The target is a HEPN domain-containing protein from Ignatzschineria, possibly just one domain of it. The site is mostly helical, with a loop at one edge, and mixes charged, polar and hydrophobic side chains.

Target sequence: MAVKSIDFLNFAEDLFKSASREIEYRNVVSRSYYSSLHLINSFVLNAPKKQQNLINYLCDTKEHLNEKVDSKTLRSFGLRLEQQRRNRVKADYYLHRHLSSYEAKNALKEAKICRALLEKEEDKNI

Starting binder, a 65-residue minibinder: DEEDAVMTAEEFARYLAKLRDYAREDGDEAEVMDLLYNAASLVSPSVAERAVAEFLDEFGWEPSQ

Here is the predicted structure of the unmutated complex.
Amino acid sequence: MAVKSIDFLNFAEDLFKSASREIEYRNVVSRSYYSSLHLINSFVLNAPKKQQNLINYLCDTKEHLNEKVDSKTLRSFGLRLEQQRRNRVKADYYLHRHLSSYEAKNALKEAKICRALLEKEEDKNI
Amino acid sequence: DEEDAVMTAEEFARYLAKLRDYAREDGDEAEVMDLLYNAASLVSPSVAERAVAEFLDEFGWEPSQ
């Protein structure tokens, strides 16, 4: 059965509500990031496949050809996604570091901001 | 602690360069300030404090509380 980008965010939020262990907070961070990544991939027409290339594309207004979302908003997505990706890399790969519930809560907040940003942009086109 | 930083000083500087360009061209102060302080939490406190101060001074903005 298929999933949507929002399923990653809903899962992360439900996990956060019951979380008490660092591994759970790490998964909140990781799933929140992938919610944002999949959301952005769902509407960016010329999205590169590699995550860092996607961030670079979003931030480089000169490359935005025929996109459905204006370049300012794509740039905002890119700047936000870069921060989220950095936190995801910590959560997934830096096993010796400490990752707190505050970092997990912030990751949820940032993923919700990305979703709200797209909703606001879609309202402008109606 | 410095070893807990998510970004190196060099990575942070590159991020701030993009954020400065965004602030000059498209971004409003509230959004840029939000991005600035969130990014500052990803780098060591000593690097963040100096870089944030320089950023705010460049744009004539007051520190966030």

All structures and binding effects here are computed predictions, not measurements. Each variant carries mutations in the binder and is compared with the template, the best design up to that point.

## Variant 1: positions 15 and 26

Q: Good or bad for predicted binding: Y to F at position 15 with D to Q at position 26?

A: Bad, by a wide margin. In the binder's first helix, Y15 hydrogen-bonds to target Q83 and the backbone of target L79. F lacks the hydroxyl and loses both bonds, though it still touches target L79 and E82. In the following loop, Q26 gives up a salt bridge to target R75. Either loss could matter, and the template stays.

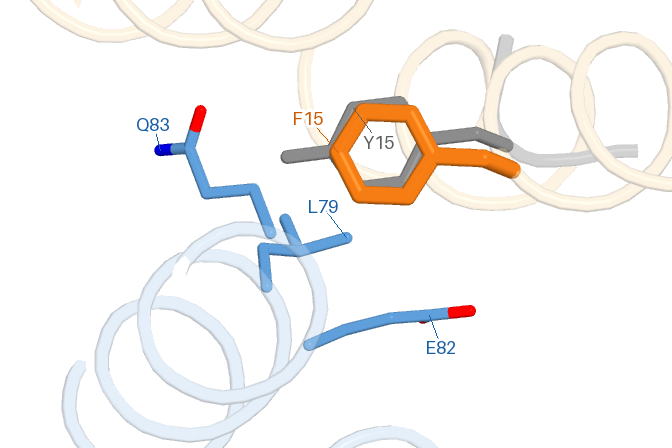
Y to F at position 15 beside target L79, E82 and Q83, with the old side chain gray, the new one orange and target residues blue. Each close-up shows one of several predicted models, with close polar atoms joined by dashes; the text counts only contacts that most of the models share.

## Variant 2: positions 18 and 51

Q: With K to W at position 18 and A to G at position 51, is the binder predicted to bind less well than the template?

A: No, better. In the first helix, K18 makes a salt bridge with target E82. W18 instead lays its broad ring against target I55, N56, C59 and D60, and hydrogen-bonds to that aspartate. Position 51, in the third helix, has no lasting contact either way, so the ring is the likelier cause, though it is not tested alone. Both mutations enter the template.

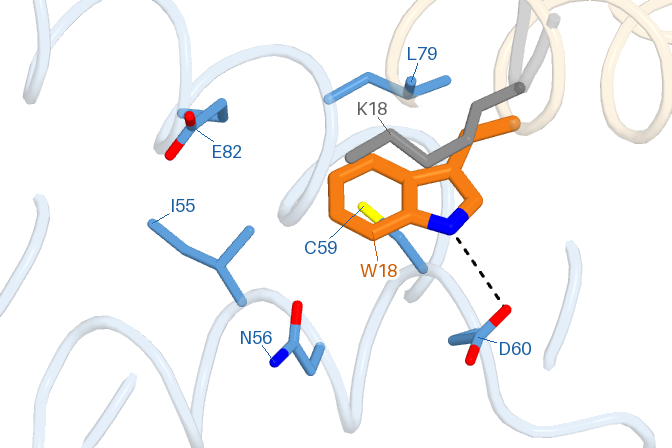
K to W at position 18, with target I55, N56, C59, D60 and E82.

## Variant 3: positions 17 and 18

Q: Do A to S at position 17 and W to R at position 18 do anything to predicted binding?

A: Yes, they weaken it greatly. R18 reaches target N56 and C59 and forms a salt bridge with target E82, but lets go of target I55 and D60. Position 17 stays off the interface. A charge pair seems a poor substitute for the ring, and the template is unchanged.

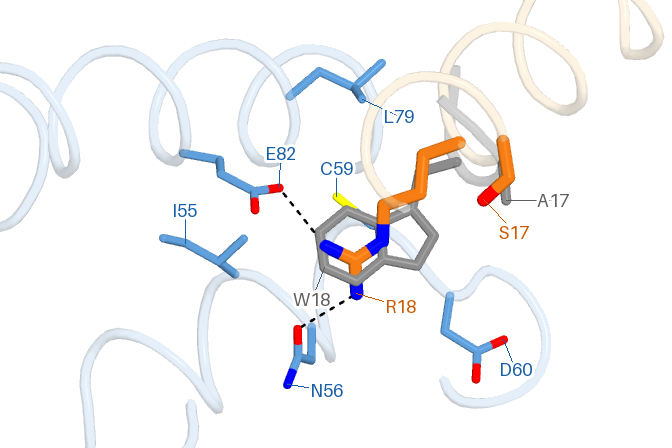
W to R at position 18 and A to S at position 17, with target I55, N56, C59, D60 and E82.

## Variant 4: positions 31 and 42

Q: Plainly, do E to G at position 31 and L to P at position 42 help or harm predicted binding?

A: They harm it. In the second helix, E31 hydrogen-bonds to target S76 and pairs with target R80, while glycine has no side chain to do either. P42 still touches target R86, but proline and glycine both tend to destabilize helices, which may add to the cost. Neither is kept.

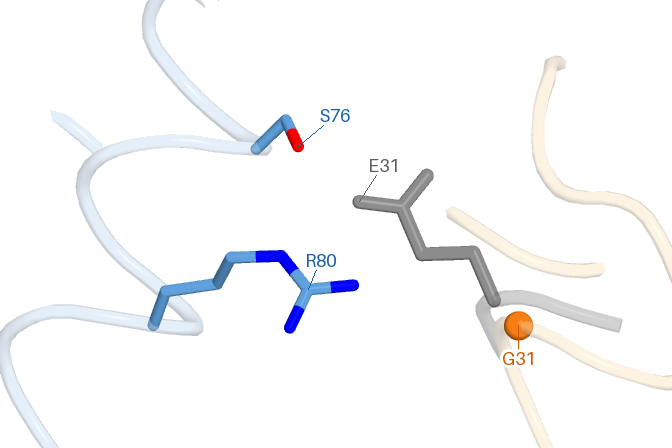
E to G at position 31, with target S76 and R80.

## Variant 5: positions 25 and 26

Q: I only have budget for predicted improvements. Does E to D at position 25 with D to G at position 26 qualify?

A: It qualifies, as predicted binding goes up. The shorter D25 keeps the salt bridge to target R75, adds one to target K62 and makes a backbone hydrogen bond with target K72. G26 gives up its own bond to that lysine and only grazes it. Glycine's flexibility may help seat the neighboring acid in this positive patch. Both mutations carry forward.

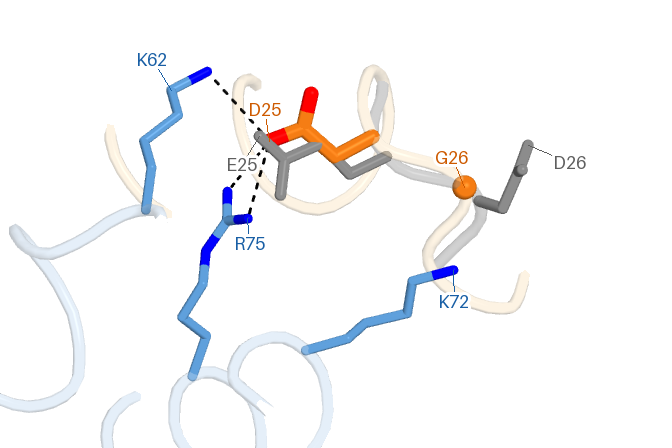
E to D at position 25 and D to G at position 26, with target K62, K72 and R75.

## Variant 6: positions 15 and 22

Q: Evaluate Y to N at position 15 with Y to N at position 22: is the predicted binder better, worse or equivalent?

A: Much worse, with no reliable placement on the target. In the template, both tyrosines lie against target L79, with binder Y22 also covering target K72, R75 and S76. Small, polar asparagines probably cannot cover that surface. The template stands.

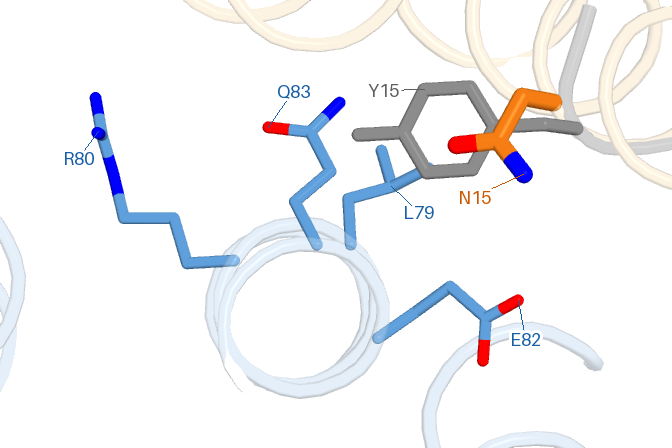
Y to N at position 15, with target L79, R80, E82 and Q83.

## Variant 7: positions 7 and 39

Q: Good or bad for predicted binding: M to I at position 7 with A to M at position 39?

A: Good. In the second helix, A39 hardly reaches target Q83, whereas the long, flexible M39 rests against target E82, Q83 and R86, plausibly filling a gap. I7, in the opening loop, keeps the contact with target R86. Binder A5 and V6 also pick up target Y94, so the gain may be shared. Both mutations join the template.

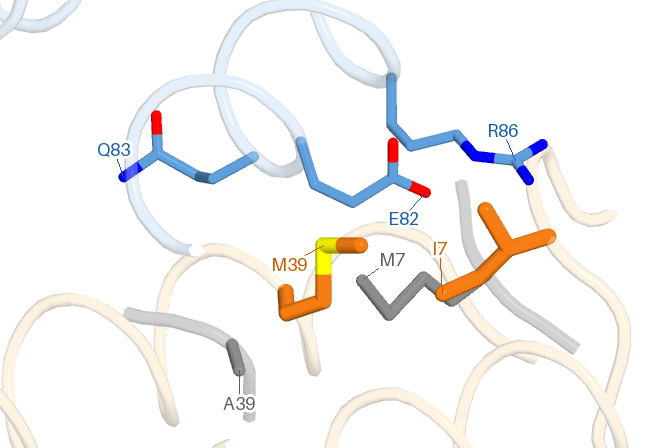
A to M at position 39 and M to I at position 7, with target E82, Q83 and R86.

## Variant 8: positions 7 and 19

Q: With I to E at position 7 and L to F at position 19, is binding predicted to be weaker than the template's?

A: Yes, far weaker, and the model cannot settle on a bound arrangement. Binder I7 normally leans on target R86, and binder L19 on target L79. Glutamate could in principle pair with the arginine, but it removes a hydrophobic contact, and phenylalanine may crowd the leucine. Both are dropped.

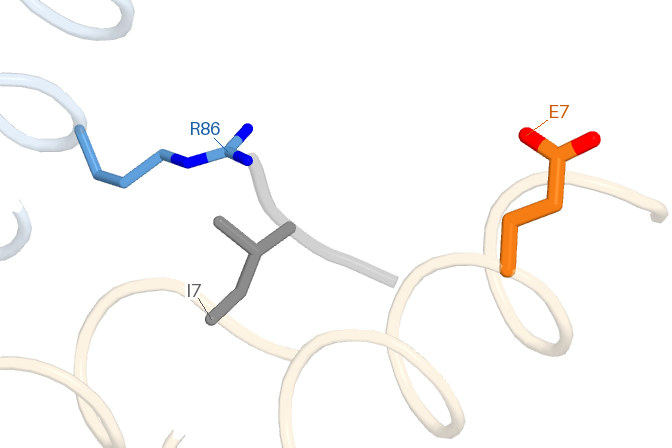
I to E at position 7 near target R86, with the variant laid onto the earlier design's pose.

## Variant 9: positions 4 and 22

Q: Do D to Q at position 4 and Y to R at position 22 change predicted binding at all?

A: Yes, they weaken it sharply, leaving no trustworthy complex. Binder D4 holds target R97 through a backbone hydrogen bond, which glutamine could also make. Position 22 is the stronger suspect, since arginine removes the ring from target L79 and brings positive charge near target K72 and R75. The template stays.

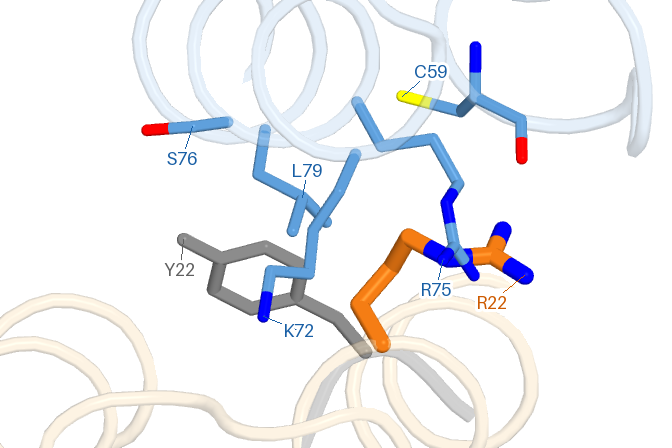
Y to R at position 22 near target K72, R75, S76 and L79, with the variant laid onto the earlier design's pose.

## Variant 10: positions 18 and 39

Q: Do W to R at position 18 and M to R at position 39 help or harm predicted binding?

A: They harm it badly. Both arginines form salt bridges with target E82, and R39 hydrogen-bonds to target Q83. However, R18 again loses target I55 and D60, and R39 sits close to the like charge of target R86. The new polar bonds apparently fail to repay the lost packing, and neither mutation is kept.

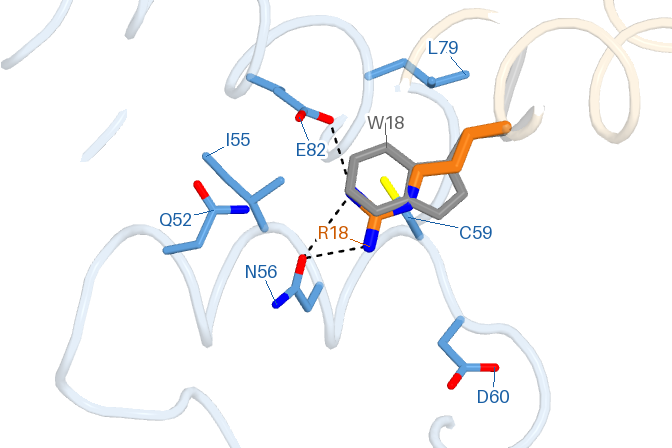
W to R at position 18, with target I55, N56, C59, D60 and E82.

## Variant 11: positions 18 and 31

Q: If only predicted gains earn a place, does W to M at position 18 with E to A at position 31 qualify?

A: It doesn't, as predicted binding goes down. M18 touches only target C59, which suggests that hydrophobicity alone cannot replace tryptophan's breadth and hydrogen bond. A31 loses the bond to target S76 and the salt bridge to target R80. The template is retained.

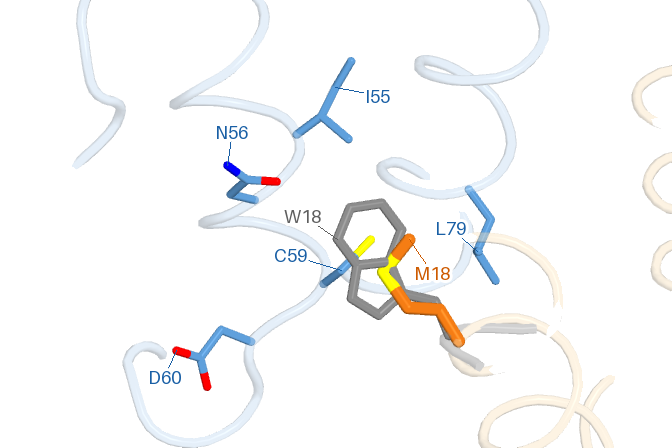
W to M at position 18, with target I55, N56, C59 and D60.

## Variant 12: positions 26 and 35

Q: Evaluate G to M at position 26 with L to E at position 35: better, worse or equivalent in the prediction?

A: Far worse, with no dependable binding position. In the second helix, L35 nestles against target L79, R80 and Q83. Burying a charge there is probably costly, even with an arginine nearby, and M26 may restrict the loop. Neither goes forward.

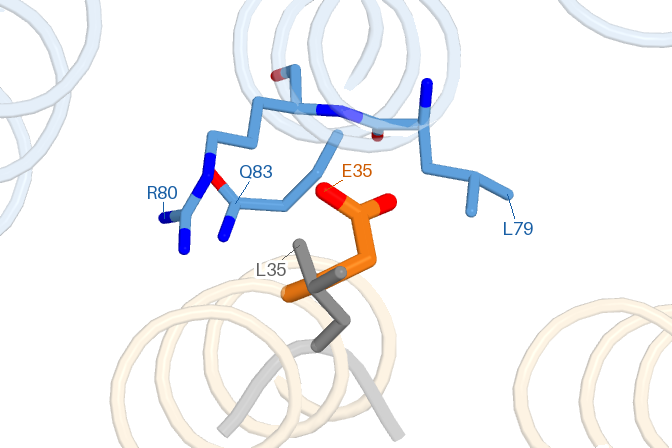
L to E at position 35 near target L79, R80 and Q83, with the variant laid onto the earlier design's pose.

## Variant 13: positions 25 and 35

Q: Good or bad for predicted binding: D to Y at position 25 with L to N at position 35?

A: Very bad. Neither new residue keeps a stable contact. Tyrosine lacks the charge that pairs with target R75, and asparagine offers little hydrophobic surface to target L79. Binder W18 also loses its bond to target D60, hinting at a wider shift. The template holds.

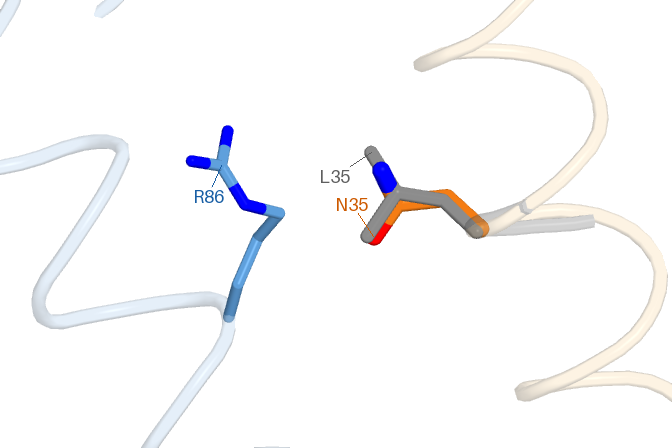
L to N at position 35, with target R86 and the old binder laid onto the new pose.

## Variant 14: positions 14 and 15

Q: With R to W at position 14 and Y to R at position 15, is the binder predicted to bind less well?

A: Yes, much less well, and no convincing complex emerges. The mutations replace binder R14, which hydrogen-bonds to target N56, and binder Y15, whose ring and hydroxyl engage target L79. Losing the tyrosine is a plausible cause, though it is never changed alone. The template is unchanged.

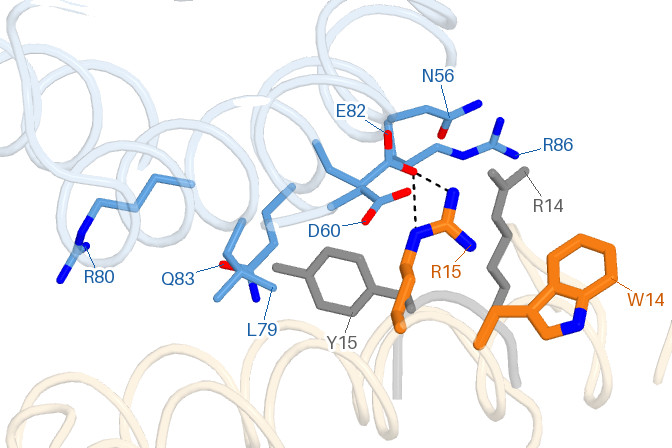
Y to R at position 15 and R to W at position 14, with target N56, L79, E82 and Q83.

## Variant 15: positions 25 and 35

Q: Do D to L at position 25 and L to Y at position 35 affect predicted binding?

A: Yes, they weaken it. L25 touches target K72 and R75 but cannot form a salt bridge. Y35 keeps contact with target L79 and adds hydrogen bonds to target S76 and R80, while losing target Q83. Its retained hydrophobic surface may explain why the drop is milder than with E or N here. Both are set aside.

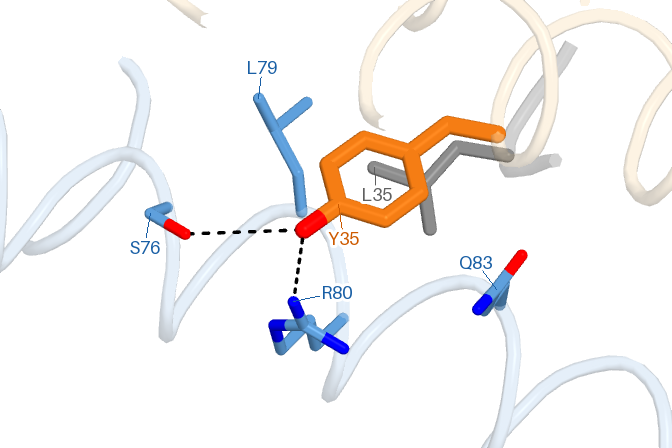
L to Y at position 35, with target S76, L79, R80 and Q83.

## Variant 16: positions 11 and 39

Q: Plainly, do E to K at position 11 and M to I at position 39 help or harm predicted binding?

A: They harm it severely, and the binder's placement becomes uncertain. In the first helix, E11 pairs with target R86, which lysine would be expected to repel. Branched isoleucine may also fit poorly where methionine reaches across target E82, Q83 and R86. The template stays.

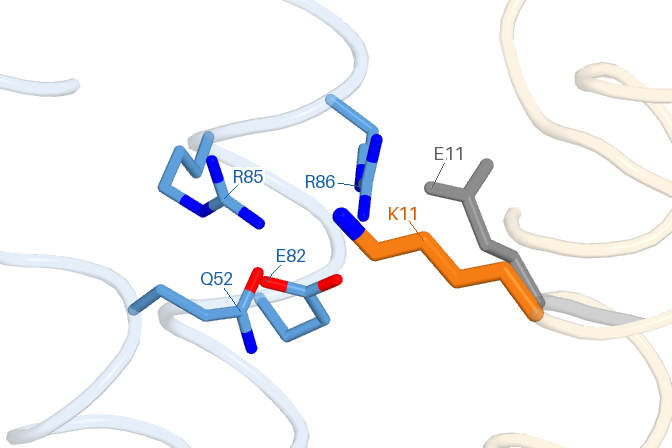
E to K at position 11 near target E82 and R86, with the variant laid onto the earlier design's pose.

## Variant 17: positions 6 and 42

Q: My budget covers only predicted improvements. Does V to I at position 6 with L to Y at position 42 qualify?

A: It doesn't, as predicted binding is about flat. I6 keeps target K90 and Y94 but loses target V89. Y42 still rests on target R86 and N87, adding a hydrogen bond to the latter. These positions may be tolerant, or the effects may cancel. Neither mutation is adopted.

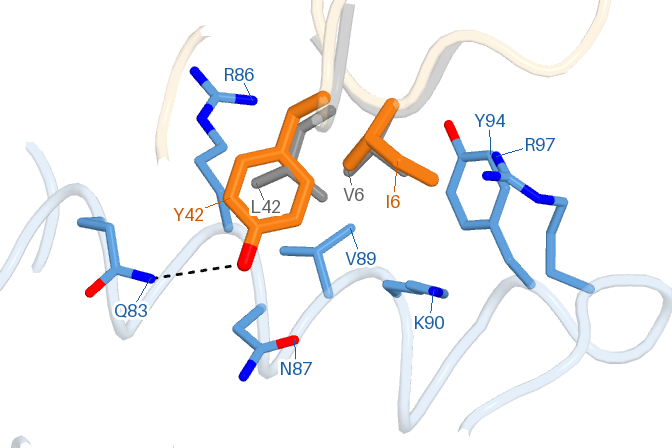
V to I at position 6 and L to Y at position 42, with target R86, N87, V89, K90 and Y94.

## The resulting design

The best design is variant 7, with I7, W18, D25, G26, M39 and G51 in place of the starting residues. It is predicted to bind far better than the start, with a confidently modelled interface.

Final sequence: DEEDAVITAEEFARYLAWLRDYARDGGDEAEVMDLLYNMASLVSPSVAERGVAEFLDEFGWEPSQ

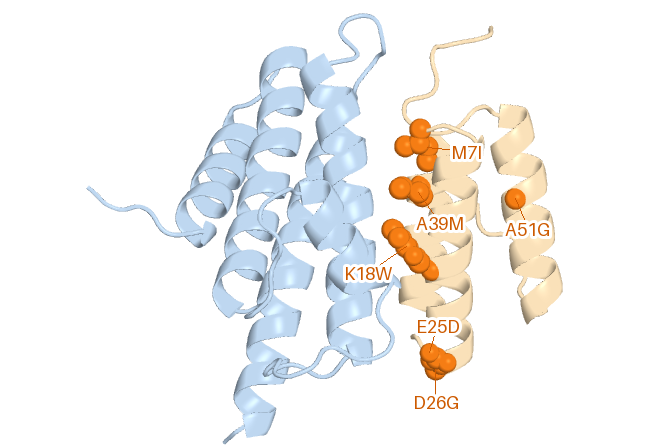
The final complex, with the target pale blue, the binder pale orange and side chains that differ from the start as orange spheres.

## What this target wants

Because mutations come in pairs, preferences at single positions are inferences. The predictions favor hydrophobic cover around target L79, supplied by binder Y15, L19, Y22 and L35, with the Y15 hydroxyl bonding to the target backbone. They also favor a broad ring, W18, over target I55, C59 and D60, and a flexible hydrophobic chain, M39, against target E82, Q83 and R86.

Around this core, they favor acids facing the target's arginines: binder E11 for R86, D25 for R75 and E31 for R80. Glycine suits the binder's loop at position 26, and hydrophobic residues at 6 and 7 suit the target's R86 to Y94 stretch.

The predictions argue against small polar or charged replacements in the core, against trading packing for salt bridges to target E82, and against removing the acids or placing positive charge beside the target's arginines.